# Antibody Fv substitutions against a FeoA-like domain protein

The target was ferrous iron transporter FeoA-like domain-containing protein.

Target sequence: MKLEDMKCGDTATVVTVSGSGQLRKRVLDLGLTRGTEVKMIRIAPLGDPVEIELRGYRLTVRKTEASVIELENLVSASDRTESGEAAL

Starting Fv, with heavy (HC) and light (LC) chains each numbered sequentially: VH: QVQLVQSGAEVKKPGASVKVSCKGSGYTFTDYDIHWVRQAPGQRLEWIGEITTHIGETYYNQKFKGRVTLTVDISASTAYMELSSLRSEDTAVYYCARDVEFGRIRIPIVVWGQGTLVTVSS VL: DVVMTQSPLSLPVTPGEPASISCRSSQSLPAYGGIYLLNWYLQKPGQSPQLLIYGASNRFSGVPDRFSGSGSGTDFTLKISRVEAEDVGVYYCMQGRAYPYTFGQGTKVEIK

Predicted starting complex, target first:
């Protein structure tokens, strides 16, 4: 599954970045490398851009970038209440 | 112009609760998180927590967990901080603050409210 | 918690002189893309804090160029090349890398 498929509050782990050239380089330079845990924070109305949290940073990611980031271990927050600290 | 306007000063007795409001204007409220920070007299600034305004997800400083509740009212563009079981050491100025986006990076705690003095005394 | 330690805690200066404030973190503050989540704030007398420097070295919009930030890892510095009367107040560093976010003790800059 890909970063573009995440919903707000979901967490997942980066497996790989597909594609080539400048797009792949740009995504890797943002820190979206294998094993990085990401959290979806915000999604703009048309799915572009999105805001994610990784490695203590919050970054804006374009839909084209999100489409090349493969994920595993998705943990959906859609099954949780909107209350804070849902893991408590 | 982006502004955060907080509710007025409060005087409370030990054991009571206080609820401070923070109204955002000049921007789309749900695009940015709200942080809460306090400053006791003569002491450093202390981060209380953060709320994502679009879904109400909260992150608390563990020091305050169990006594602080952060909420939002999106329709009023207002965030709230409620602190319960007040003690004299909770006397402080309480600030709300908003992030900004700069390039791709979300910079936390950039736009500040004017502060709300909460005094806890017998 | 990451402890932020500032020095000096009090800094009397003559107008026009430089000032330098150190901030040290108890843990390394790693960065991606050269951005450290370390901010500097000025709290002028009777006012809310205001952001001066973000990402350790980036001047926020509208901040005069006499303010500069530098550092990496655990050691960060704010410099004022020529202190002006309007620069009086308490300066704070803050790390925004790890919850809870933490501030330094503050450095009171005043004109002598």

All structures and effects on binding were computed, and none was measured.

## Trial 1: HC H54N

The HC H54N variant was predicted to bind the target better and became the running best. In CDR-H2, histidine had hydrogen-bonded to the backbone of target I41 and rested against target I41 and R42. Asparagine kept the bond without the packing. A compact polar side chain may have fitted more easily, although no added contact explained the gain.

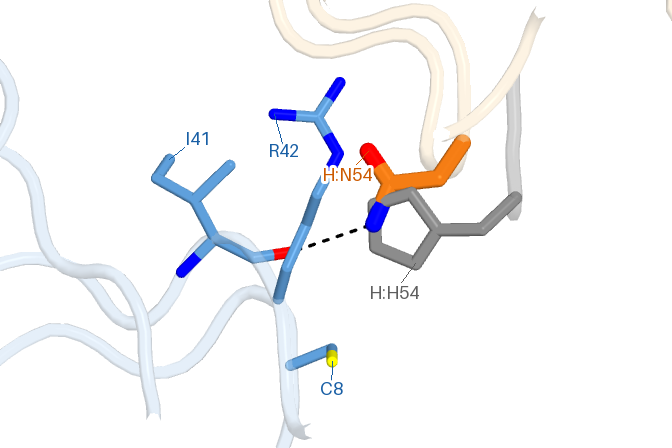
HC H54N, with the old side chain in gray, the new one in orange, and target C8, I41 and R42 in blue. Throughout, dashed lines are the polar contacts of just the one model drawn; the description keeps to bonds found in a majority of the models.

## Trial 2: HC D31E

HC D31E was compared with the running best, and its predicted binding was equivalent. This CDR-H1 residue hydrogen-bonded to target R42 through its own backbone, which either acid could supply. Aspartate was retained.

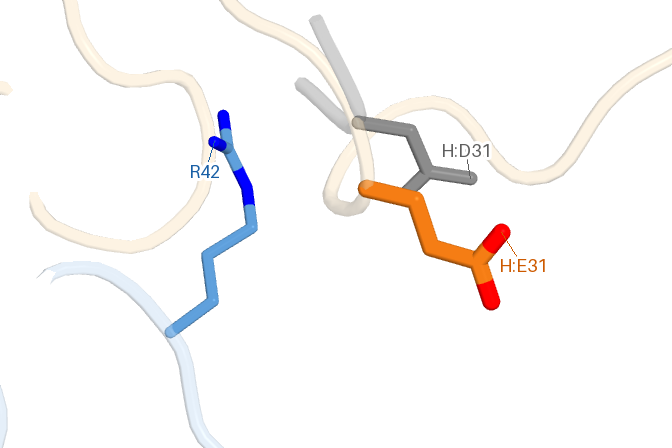
HC D31E beside target R42.

## Trial 3: HC R104E

With HC R104E, predicted binding stayed about level. The charge reversal in CDR-H3 traded a salt bridge to target E65 for one to target R26 and left the new acid close to E65. Packing against target L30 and backbone pairing with target T60 survived, though arginine's additional bond to the T60 backbone did not.

Elsewhere, HC I105 gained packing against target L59, and LC G33 formed a backbone bond with target D29. Gains and losses plausibly cancelled, and arginine stayed.

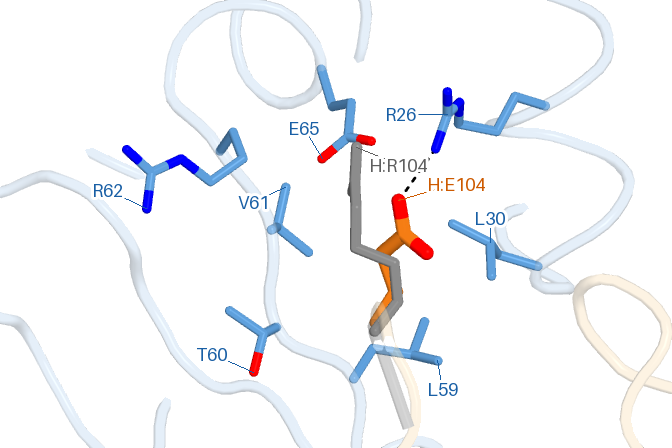
HC R104E among target R26, L30, T60 and E65.

## Trial 4: HC N54W

The HC N54W variant was predicted to bind far worse, so asparagine remained. Whereas asparagine had bonded to the target I41 backbone, the tryptophan variant could not be placed reliably, leaving its contacts unknown. The bulky indole may have been too large for a site that accommodated histidine and asparagine.

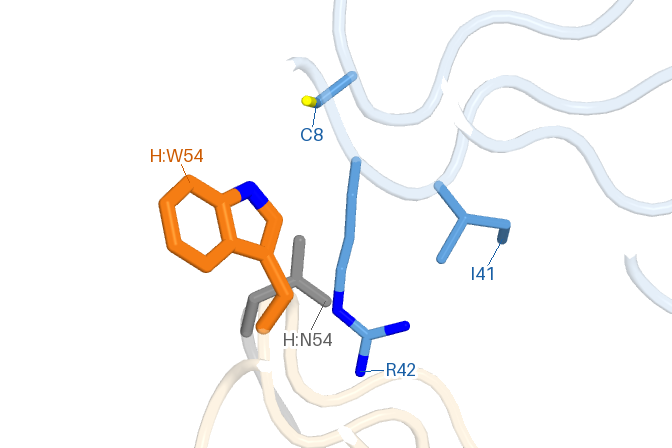
HC N54W near target C8, I41 and R42.

## Trial 5: LC G33L

Set against the running best, LC G33L had better computed binding and was carried forward. Glycine at this CDR-L1 position had made no consistent contact, while leucine lay against target L30. The LC I35 backbone also gained a hydrogen bond to target Y57. Covering more nonpolar surface probably helped, perhaps along with better seating of the loop.

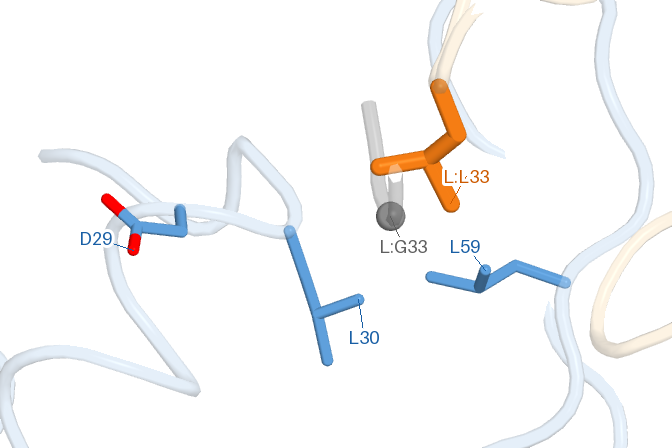
LC G33L with target D29, L30 and L59.

## Trial 6: HC D31E

When HC D31E was tried with LC L33 in place, predicted binding held steady. Aspartate only grazed target R42 in this model, and glutamate bonded to it through the binder's backbone. That difference brought no clear benefit, and the substitution was not kept.

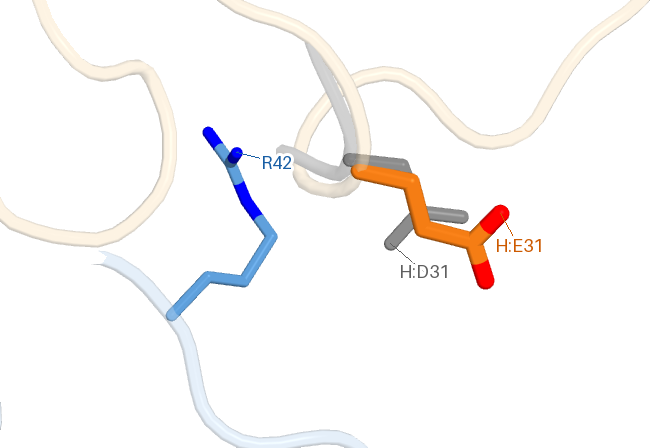
HC D31E next to target R42.

## Trial 7: HC T53D

The HC T53D variant was expected to bind worse and was dropped. Both threonine and aspartate made only glancing contact with target R42 from CDR-H2, so the contacts did not explain the decline. The acid formed no salt bridge despite the nearby arginine.

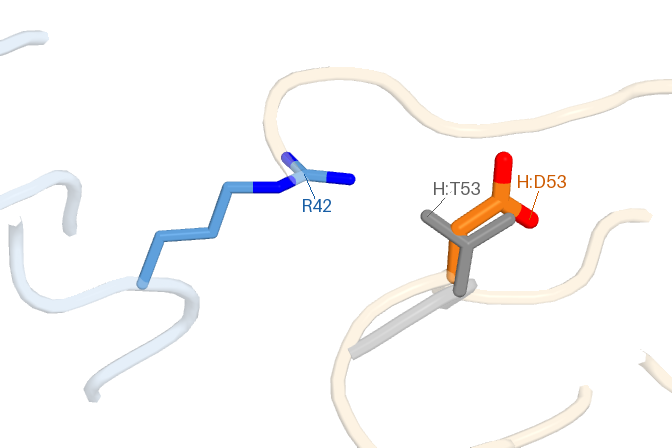
HC T53D beside target R42.

## Trial 8: LC Y32F

LC Y32F was weighed against the running best, and its modelled binding was comparable. The CDR-L1 tyrosine had hydrogen-bonded to the target L30 backbone and nestled among target L30, L54, Y57 and L59. Phenylalanine lost that bond and the L54 contact, kept the other packing, and bonded to target Y57 through its backbone. The ring appeared to matter more than the hydroxyl. Tyrosine was retained.

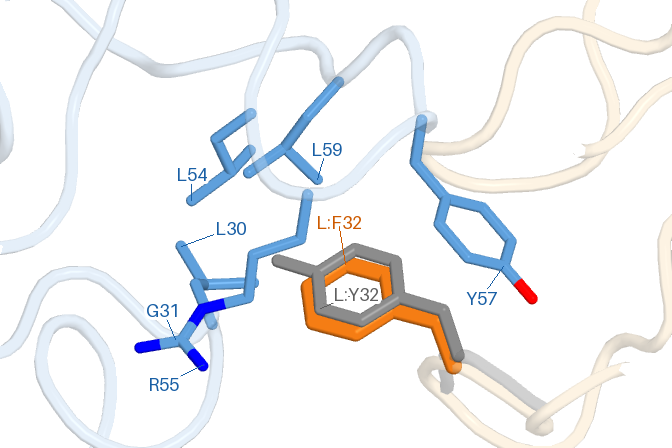
LC Y32F among target L30, L54, Y57 and L59.

## Trial 9: HC R104H

With HC R104H, predicted binding fell sharply, and arginine stayed. Histidine preserved backbone pairing with target T60 but lost the additional bond there and the packing against target L30 and L59. The salt bridge to target E65 became a hydrogen bond. Target Y57 also lost packing from HC I105 and backbone bonds from LC P30 and I35, while HC Y59 gained contact with target E53.

Since glutamate had been tolerated, positive charge alone was an unlikely explanation. Arginine and glutamate both offered a flexible stem for target L30 and a charged tip for a salt bridge, which the largely neutral histidine ring apparently could not match.

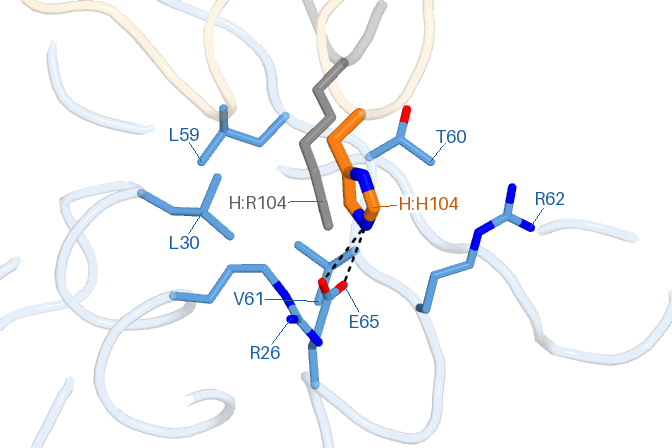
HC R104H with target R26, L30, L59, T60 and E65.

## Trial 10: LC Y99R

The LC Y99R variant was predicted to bind better and became the running best. In CDR-L3, tyrosine's hydrogen bond to target R58 gave way to a salt bridge with target E53. The new arginine also sat close to the positive target R58, but pairing with the acid seemed to outweigh that repulsion.

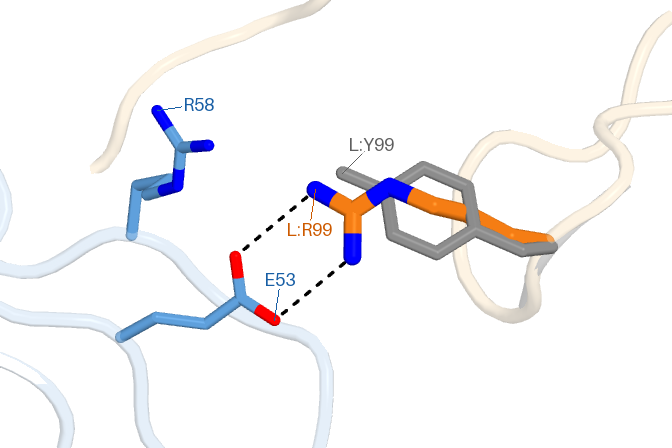
LC Y99R beside target E53 and R58.

## Trial 11: LC P30V

Compared with the running best, LC P30V was judged equivalent in predicted binding. Both residues bonded to target Y57 through the CDR-L1 backbone, which probably explained the tolerance. HC N54 gained packing and a hydrogen bond with target R42, and the LC Y32 backbone bonded to target Y57, without a clear overall gain. Proline remained.

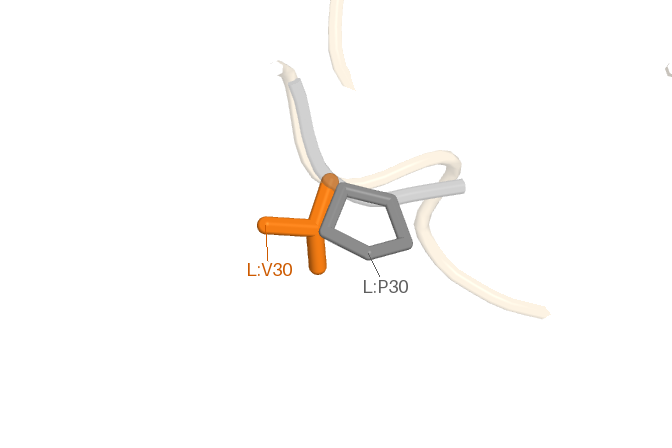
LC P30V, with no target residue near enough to be drawn.

## Trial 12: LC L37A

With LC L37A, computed binding hardly moved. The CDR-L1 leucine had leaned on target Y57, which alanine scarcely reached. LC Y32 also lost packing against target L59, and LC I35 lost its backbone bond to target Y57. These contacts appeared dispensable here, but leucine was kept.

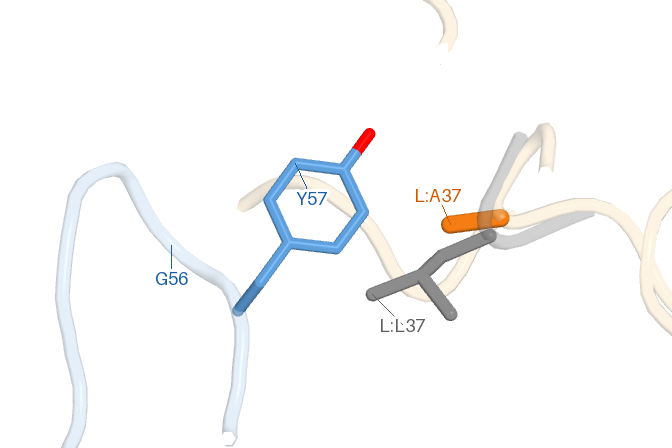
LC L37A near target G56 and Y57.

## Trial 13: HC T53V

The HC T53V variant was modelled as a worse binder and was set aside. In the running best, threonine now hydrogen-bonded to target R42, whereas the similarly shaped valine merely brushed it. Together with HC T53D, this suggested a preference for a small, neutral, hydroxyl-bearing residue. The bond itself was an incomplete explanation, since threonine had outperformed aspartate without it.

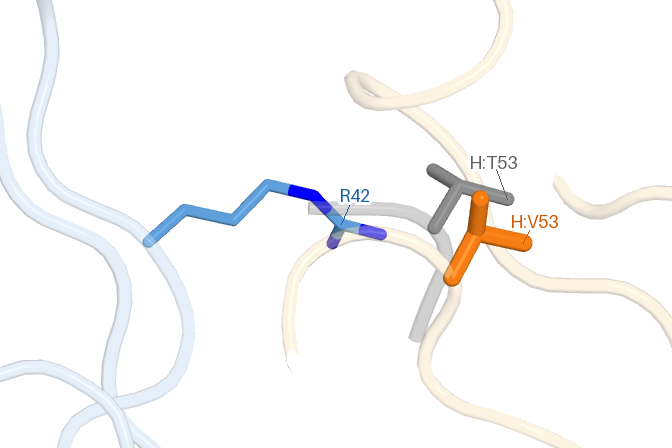
HC T53V next to target R42.

## Trial 14: LC L33K

LC L33K was assessed against the running best, and its predicted binding was similar. Lysine rested against target D29 instead of L30, without a salt bridge. The bonds from LC Y32 to target L30 and from LC I35 to target Y57 were lost. Either long side chain may have supplied useful contact that glycine lacked. Leucine stayed.

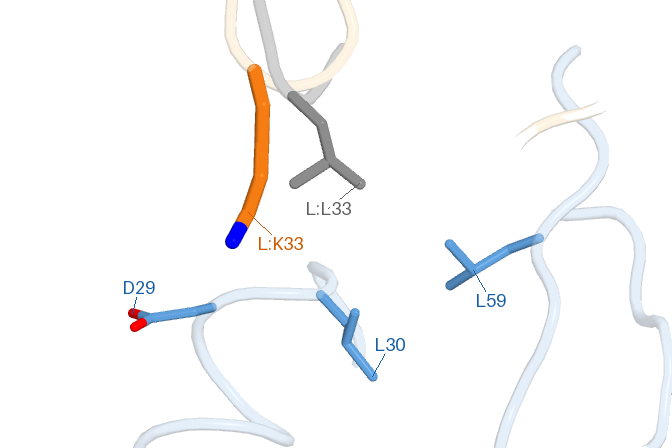
LC L33K with target D29, L30 and L59.

## Trial 15: LC Y32F

When LC Y32F was tried alongside LC R99, expected binding was essentially unchanged. Phenylalanine kept the packing against target L30, Y57 and L59, lost the bond to the L30 backbone, and gained a bond from its own backbone to Y57. The hydroxyl again looked optional, and the running best stood.

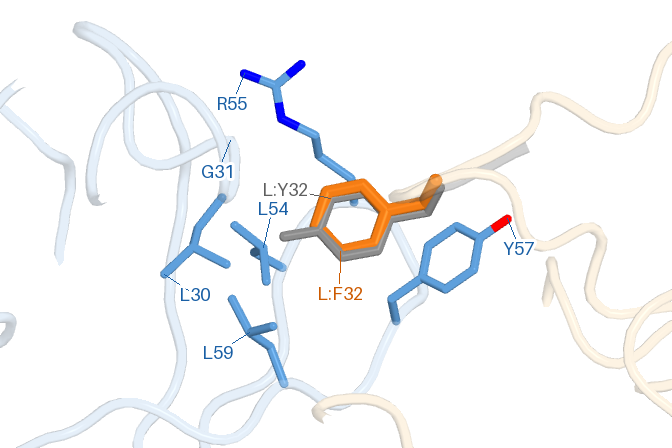
LC Y32F beside target L30, Y57 and L59.

## Trial 16: LC R97Q

The LC R97Q variant was predicted to bind about as well and was not adopted. In CDR-L3, glutamine preserved arginine's hydrogen bond to the target R55 backbone but gave up packing against target Y57. A neutral polar side chain therefore seemed sufficient.

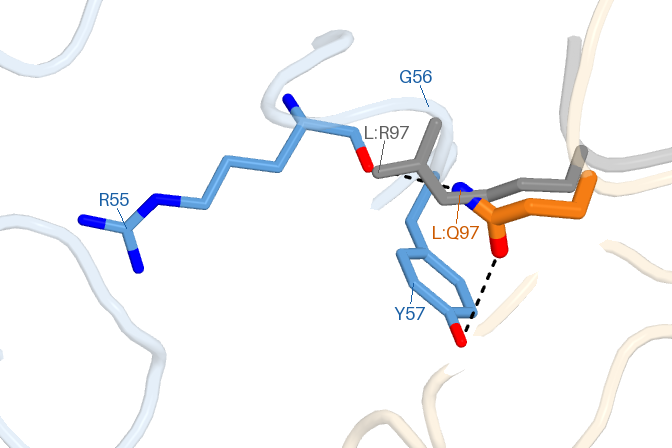
LC R97Q near target R55, G56 and Y57.

## HC H54N, LC G33L and LC Y99R combined

The overall best design carried HC H54N, LC G33L and LC Y99R. It was predicted to bind far better than the starting Fv, and its interface was modelled with confidence.

Final sequence: VH: QVQLVQSGAEVKKPGASVKVSCKGSGYTFTDYDIHWVRQAPGQRLEWIGEITTNIGETYYNQKFKGRVTLTVDISASTAYMELSSLRSEDTAVYYCARDVEFGRIRIPIVVWGQGTLVTVSS VL: DVVMTQSPLSLPVTPGEPASISCRSSQSLPAYLGIYLLNWYLQKPGQSPQLLIYGASNRFSGVPDRFSGSGSGTDFTLKISRVEAEDVGVYYCMQGRARPYTFGQGTKVEIK

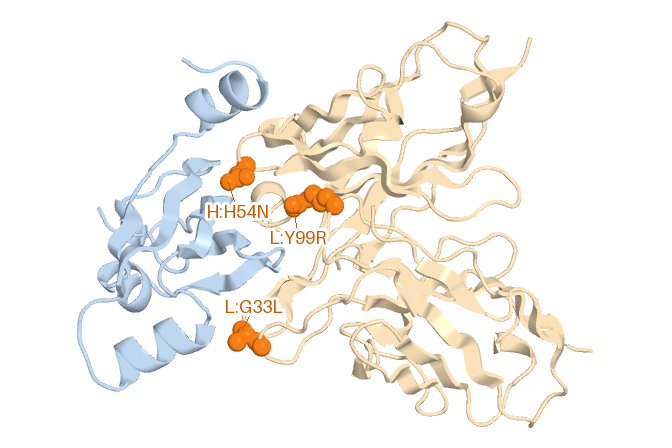
The whole final complex, with the target in pale blue, the binder in pale orange and the substituted side chains as orange spheres.

## What the predictions favored

The preferred design met the target's basic residues with acids: HC D33 paired with target R42 and R58, HC E50 with target R58, and HC E57 with target K39 and R80. HC R106 bridged to target E51 and paired with the target R58 backbone. None of these positions was varied, so their importance was inferred from structure alone.

Among the positions tested, the predictions favored a compact polar residue at HC 54, threonine at HC 53, and arginine at LC 99 facing target E53. HC 104 did best with a flexible, charged side chain of either sign that covered target L30. Around target D29, L30, Y57 and L59, either aromatic ring served at LC 32, and LC 33 benefited from a side chain long enough to reach the surface. HC 31 and LC 30, 37 and 97 tolerated the substitutions tried.

The predictions argued most strongly against tryptophan at HC 54 and histidine at HC 104, and also against aspartate or valine at HC 53.